Mutating a minibinder against a Thermogladius DUF2299 protein

The starting design is a 64-residue minibinder that lays its third strand alongside a strand of its target, a DUF2299 domain-containing protein from Thermogladius.

Target sequence: MYGFLSKDSVEERVNEWLIQEGFIVRKLEAPPEARITWGLDVNTPPPFQVNFKVFKTLDKPDRLVVLIGVVVSPEHRKYLTSMRQEEVLRFMSRLTRILLTACVDCQLTIQPSILDPQTLTVALVLFDDEVRAQGKQVFLKTVMRVLNAYSIIVSLFNEAYPILPQQREQKHTQMYA

Starting binder sequence: MRRLSVLKEFLREFRKAFEKSKKSGKPLVFVEDDFVYLVSGDGKFTGFNSYSAFEKFMEEFEEE

Predicted starting complex, target first:
């Protein structure tokens, strides 16, 4: 549905590359305040239904953002809300340090607060010039870095606060940790 | 070991930045263990692997 884009554009290239690799790609629907000028809502194929986004913003048209959002599950939030703030901060600071060490050049955002975490977002920036110079592999590497960051978050939550595997299967509409 | 001192230092810097951000209405930045942290008074917390990563996301931050 991006018929206005050049076949040589970064936007069209990454869309085609994702389809070639078997990802499920849709147009990204975002609120106006996000100022997104172009974007893709992307799912890994079954059985692993991991969702991430690839987009550009109005103020930074020369680069892609590759982003994955993780919601802290109700099960894990039950653990966190029963803990003292010092304990939450200890776990979240450890998670932050592990993730930032493993994910070069990434941004981790915790909302609404590191003391009351409900959403974790990991993002990477990939410049158009990098895509043009290095091609498909640099883009897919960036995607794999974001997917690996998601895996780390999930692993750390499950290691610290185990939940049943069947509870995990009930999270098909949102990405939970 | 030094794990307790690292946590105490992080907590100290976090609380300082958070309180200042609430008062000023502007986000504050602090650095700990080579990571860059952006703390806003509305509670949002953002961490970056490096100053370079921070700059990539916050370029207009350099200029008004």
């Amino acid at each position: 549905m991006y018929g206005f884009l050049s076949k040589d554009s970064v936007e069209e290239r990454v869309n085609e590359w994702l389809i070639q690799e078997g990802f499920i790609v849709r147009k990204l629907e975002a609120p106006p305040e996000a100022r997104i000028t172009w974007g893709l809502d992307v799912n890994t194929p079954p059985p692993f239904q991991v969702n991430f986004k690839v987009f550009k913003t109005l103020d930074k048209p020369d680069r892609l953002v590759v982003l994955i959002g993780v919601v802290v599950s109700p099960e894990h939030r039950k653990y966190l809300t029963s803990m003292r703030q010092e304990e939450v901060l200890r776990f979240m600071s450890r998670l932050t340090r592990i993730l930032l060490t493993a994910c070069v050049d990434c941004q981790l955002t915790i909302q609404p607060s590191i003391l009351d975490p409900q959403t974790l977002t990991v993002a990477l920036v990939l410049f158009d010039d990098e895509v043009r110079a290095q091609g498909k592999q640099v883009f897919l590497k960036t995607v794999m870095r974001v997917l690996n960051a998601y895996s780390i978050i999930v692993s750390l939550f499950n290691e610290a606060y185990p939940i049943l595997p069947q509870q995990r299967e009930q999270k098909h509409t949102q990405m939970y940790a | 070991m030094r794990r307790l001192s690292v946590l105490k230092e992080f907590l100290r810097e976090f609380r300082k930045a958070f309180e200042k951000s609430k008062k000023s209405g502007k986000p504050l930045v602090f650095v700990e263990d080579d990571f860059v942290y952006l703390v806003s008074g509305d509670g949002k917390f953002t961490g970056f692997n490096s100053y370079s990563a921070f700059e990539k996301f916050m370029e207009e931050f350099e200029e008004e």

All structures and binding effects here are computed, not measured. Binder Phe45, Gly47 and Asn49 pair through backbone hydrogen bonds with target Ile110, Leu108 and Cys106. On one side, the binder's first helix and second strand cover the target helix spanning Leu89 to Thr101. On the other, its second helix rests against target Val125 and Phe127.

1. If the binder takes on K44P, its engagement with the target is predicted to improve. Lys44, in the third strand, lies against target Thr109 and forms a backbone hydrogen bond with Pro112. Proline gives these up and touches target Gln111, while binder Tyr37 and Thr46 gain hydrogen bonds to target Arg97 and Thr109. A stiffer backbone may outweigh the lost bond. This mutant becomes the running best.

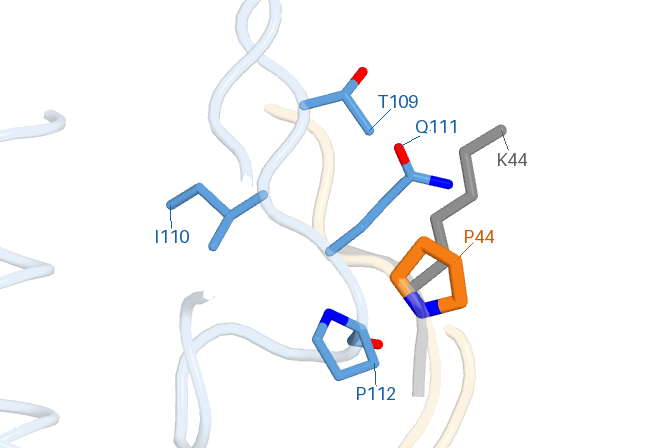
K44P beside target Thr109 to Pro112, with the old side chain gray, the new one orange and target residues blue. In every panel, a dashed line is a polar contact in that particular model; the discussion ignores those that don't recur across predictions.

2. The predicted outcome of F45V is a large loss of engagement. Phe45 pairs with target Ile110 and leans on Ile114, whereas the mutant cannot be placed reliably. Valine suits strands but is probably too short to fill the ring's space.

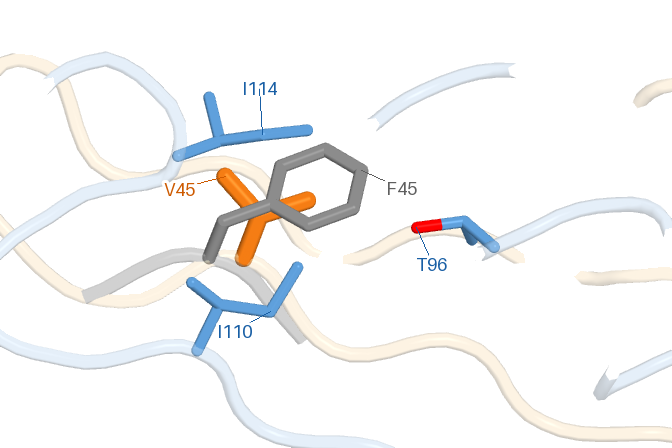
F45V laid onto the earlier pose, near target Thr96, Ile110 and Ile114.

3. Put simply, Y37T+N49D is expected to make the binder stick much less tightly. Tyr37, in the second strand, hydrogen-bonds to target Arg97, and loop residue Asn49 to the backbone of target Leu100 and Asp105. Threonine has less reach, and aspartate lacks asparagine's donor group while bringing negative charge near Asp105. No dependable pose emerges, and either change could be responsible.

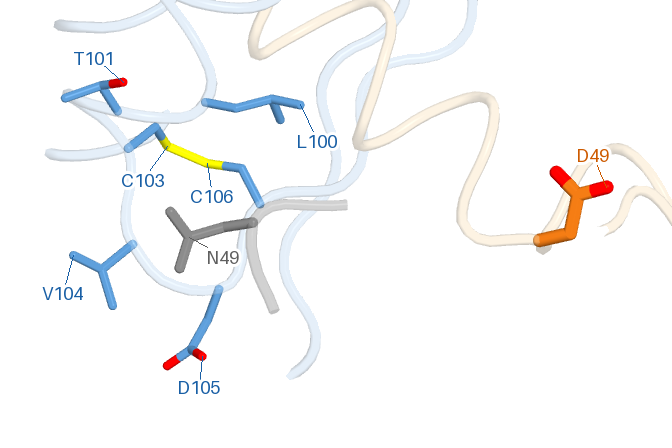
N49D laid onto the earlier pose, among target Leu100, Thr101 and Cys103 to Cys106.

4. F10Y yields a binder predicted to grip less firmly than the running best. Phe10, in the first helix, rests on target Ser93. The mutant's placement is uncertain, but the added hydroxyl may be crowded or lack a partner.

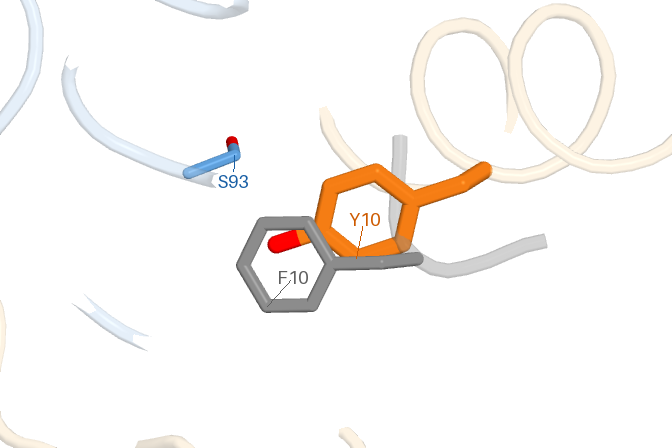
F10Y next to target Ser93.

5. A paired change, F35V+N49L, greatly weakens predicted binding. Phe35, in the second strand, covers target Arg97, Leu100 and Thr101, and valine offers less surface. Leucine cannot reproduce Asn49's side-chain hydrogen bonds to the target backbone. The pose is unresolved, and the two effects cannot be separated.

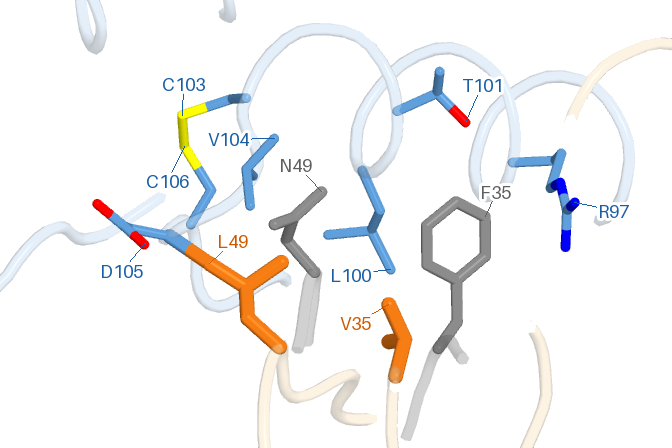
F35V+N49L with target Arg97, Leu100, Thr101 and Cys103 to Cys106.

6. With F18W+G43Q, engagement is expected to be badly impaired. Phe18, in the first helix, contacts target Leu115, while Gly43, in the third strand, grazes target Pro112 and Ser113. Both replacements add bulk and may crowd this target loop, though no trustworthy structure confirms it.

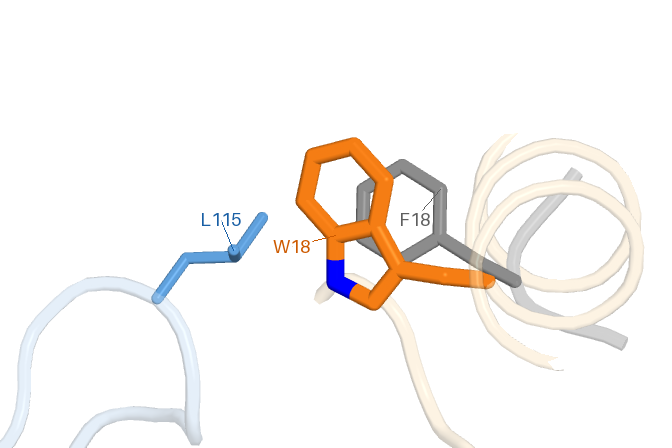
F18W next to target Leu115.

7. The computed outcome of P44L is a steep loss of engagement. Pro44 sits against target Gln111, and the leucine mutant finds no convincing position. This suggests that proline contributes through its compact ring or backbone restraint more than through hydrophobicity.

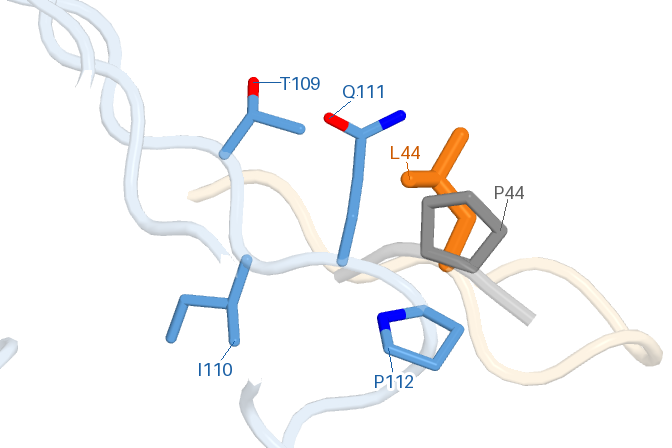
P44L beside target Thr109 to Pro112.

8. In short, E32N+F45V is predicted to make the binder stick far less tightly. It removes the charge behind the salt bridge from first-strand Glu32 to target Arg97, along with the ring that meets target Ile114, and leaves the pose in doubt. F45V alone already fares badly, so little can be inferred about E32N.

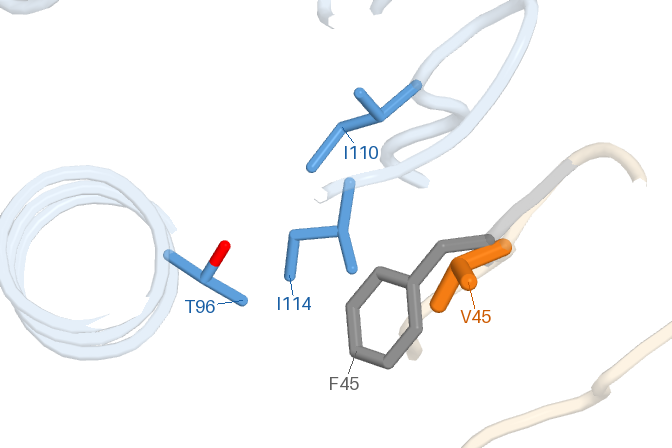
F45V near target Thr96, Ile110 and Ile114.

9. G43H yields a much looser modelled grip than the running best. Gly43 only brushes target Pro112 and Ser113, yet the histidine mutant has no settled pose. The position may need glycine's small size or unusual backbone freedom, which would also fit the earlier glutamine result.

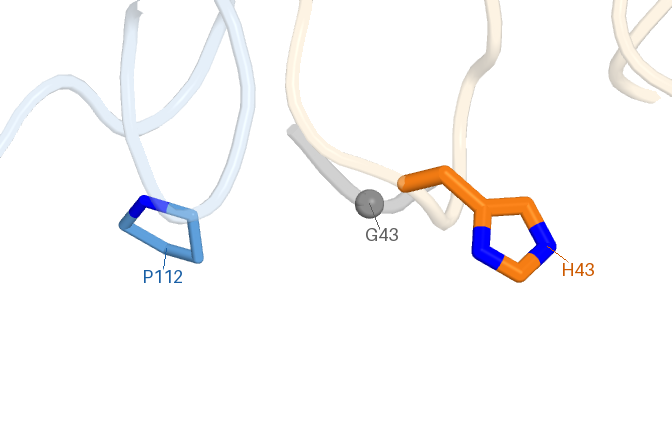
G43H next to target Pro112.

10. A loop and helix pair, K26E+A53G, sharply weakens predicted binding. Lys26 has no lasting target contact, while Ala53, in the second helix, touches target Asp105. Glycine removes that methyl group and may loosen the helix, but the mutant's pose is unreliable and neither change is isolated.

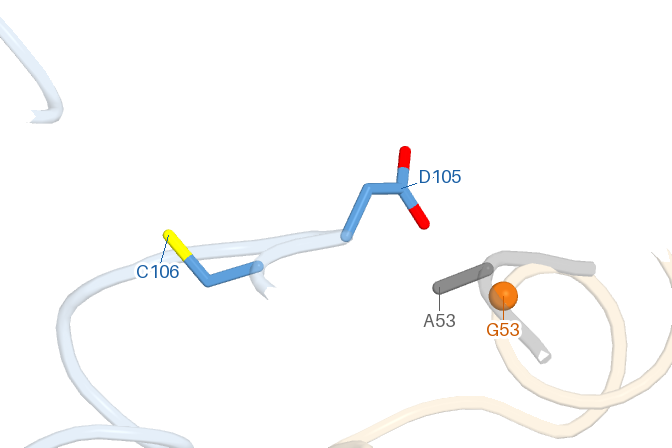
A53G near target Asp105 and Cys106.

11. If the binder takes on F14Y+F35M, engagement is expected to be enhanced. In the first helix, Tyr14 keeps phenylalanine's contacts with target Leu89 and Ile114. Met35 retains target Leu100 and Thr101 but leaves Arg97, and binder Tyr37 trades its Arg97 hydrogen bond for contact with Leu100. Flexible methionine may fit this patch better, although the credit could belong to either mutation. Both are carried forward.

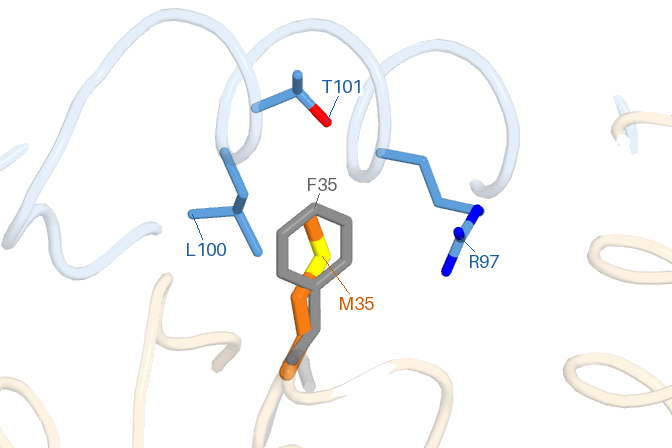
F35M against target Arg97, Leu100 and Thr101.

12. The predicted result of D42P+E60W is a large loss. Both sit in loops: Asp42 skims target Pro112 and Ser113, and Glu60 touches target Lys60 near the like-charged Asp59. Any relief from repulsion may be outweighed by tryptophan's bulk or proline's restraint, but there is no firm pose to judge from.

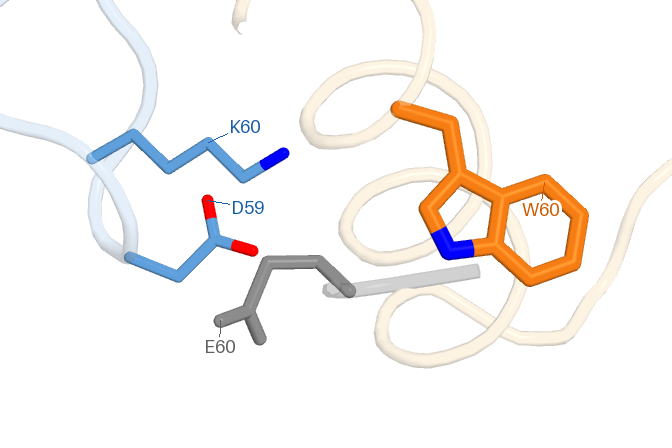
E60W laid onto the earlier pose, near target Asp59 and Lys60.

13. Put simply, K26E+F48W is predicted to make the binder stick much more tightly. In the third strand, Trp48 keeps phenylalanine's packing against target Gln107 and adds a hydrogen bond to it, as an indole NH allows. Binder Glu59 gains a backbone hydrogen bond with target Arg63, and binder Phe61 reaches target Pro61 and Asp62. Glu26 still lacks steady contact, so Trp48 is the likelier contributor, though it is not tested alone. Both join the running best.

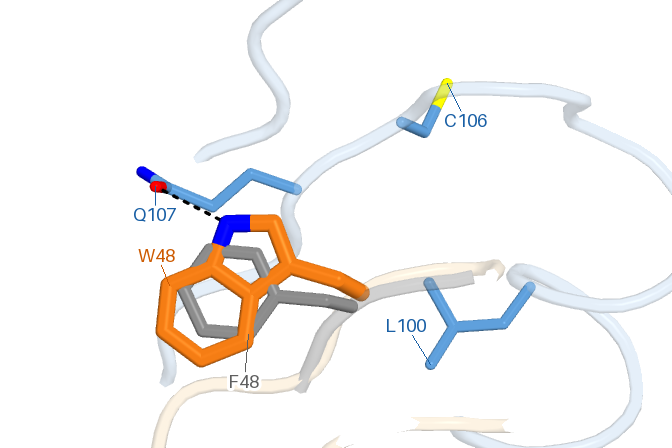
F48W with target Leu100, Cys106 and Gln107.

14. V6S yields a binder expected to grip more firmly than the running best. Either residue at this loop position only grazes target Arg97. However, neighbouring Ser5 now hydrogen-bonds to that arginine, while binder Glu32 loses its salt bridge to it. The benefit seems indirect, perhaps from a resettled loop, and the mutation is kept.

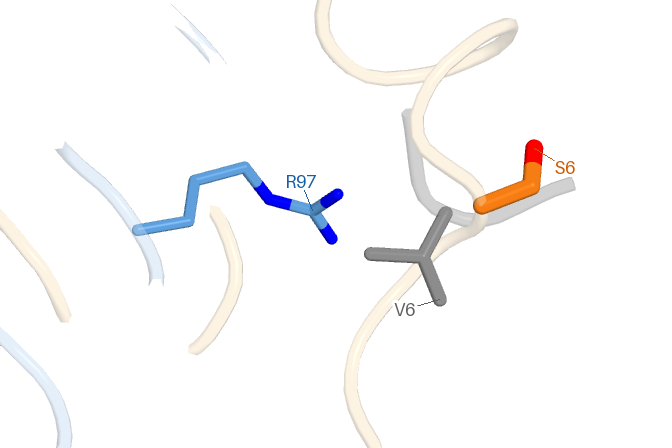
V6S next to target Arg97.

15. A double serine substitution, D42S+P44S, greatly weakens computed binding. Position 42 stays marginal, while Ser44 exchanges proline's contact with target Gln111 for a backbone hydrogen bond to Pro112. Binder Leu7 and Phe10 lose contact with target Ser93 and Arg97, respectively. This fits a preference for proline at 44, though D42S may share the blame.

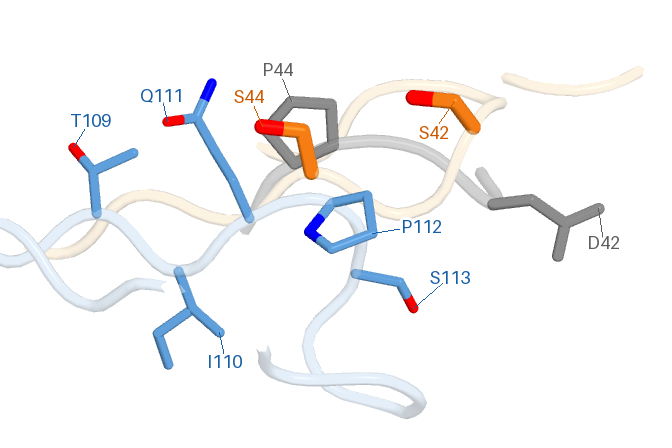
D42S+P44S beside target Thr109 to Ser113.

16. If the binder takes on W48R, engagement is predicted to suffer severely. Trp48 both covers and hydrogen-bonds to target Gln107, whereas the mutant cannot be positioned with confidence. Arginine also donates hydrogen bonds, so the broad, uncharged ring probably matters.

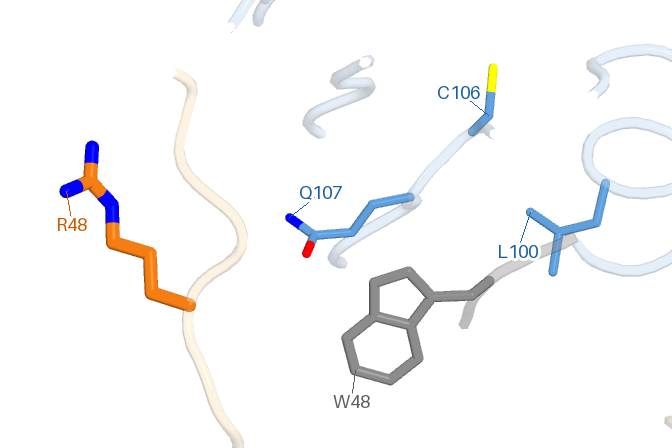
W48R laid onto the earlier pose, with target Leu100, Cys106 and Gln107.

17. The modelled outcome of F10L is a large loss of engagement. Phe10 presses on target Ser93 and Arg97, which leucine hardly reaches. Binder Ser5 also loses its hydrogen bonding to Arg97, and binder Tyr37 leaves target Leu100. Together with F10Y, this suggests a site suited to an aromatic ring without a hydroxyl.

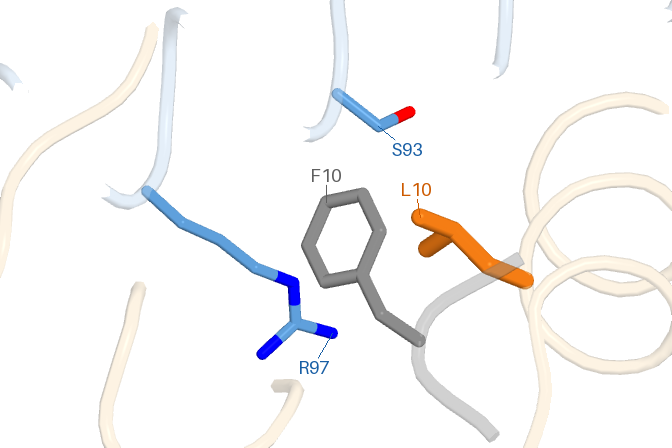
F10L near target Ser93 and Arg97.

The best design overall is mutant 14, which carries V6S+F14Y+K26E+F35M+K44P+F48W. Its interface is modelled with confidence, and its predicted binding is far better than the starting design's.

Final binder sequence: MRRLSSLKEFLREYRKAFEKSKKSGEPLVFVEDDMVYLVSGDGPFTGWNSYSAFEKFMEEFEEE

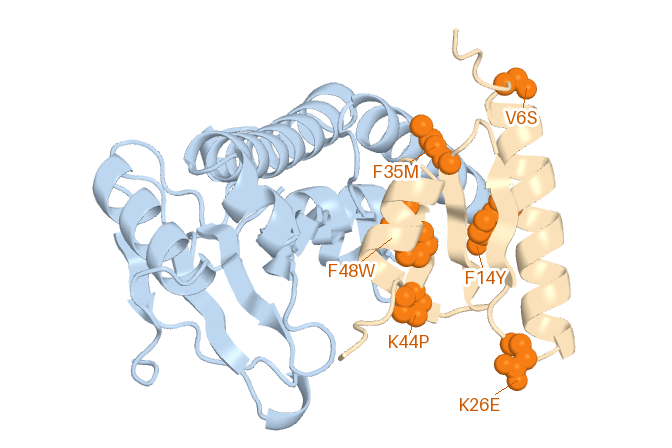
The final complex, with the target pale blue, the binder pale orange and side chains that differ from the start as orange spheres.

The predictions favor a binder that pairs its backbone with target Cys106, Leu108 and Ile110. Along that binder segment they prefer glycine at 43, proline at 44, phenylalanine at 45 against target Ile114, and tryptophan at 48 against target Gln107. Asn49's hydrogen bonding and Ala53's methyl group also look worth keeping, though both are changed only in paired mutants.

Against the target helix, they favor binder Phe10 on Ser93 and Arg97, with serine at 6 nearby. Binder Met35 on target Leu100 and Thr101 and binder Tyr14 on target Leu89 and Ile114 are supported as a pair. The predictions argue against shrinking the rings at 10 or 45, adding a hydroxyl at 10, adding bulk at 43, replacing Pro44 or putting arginine at 48.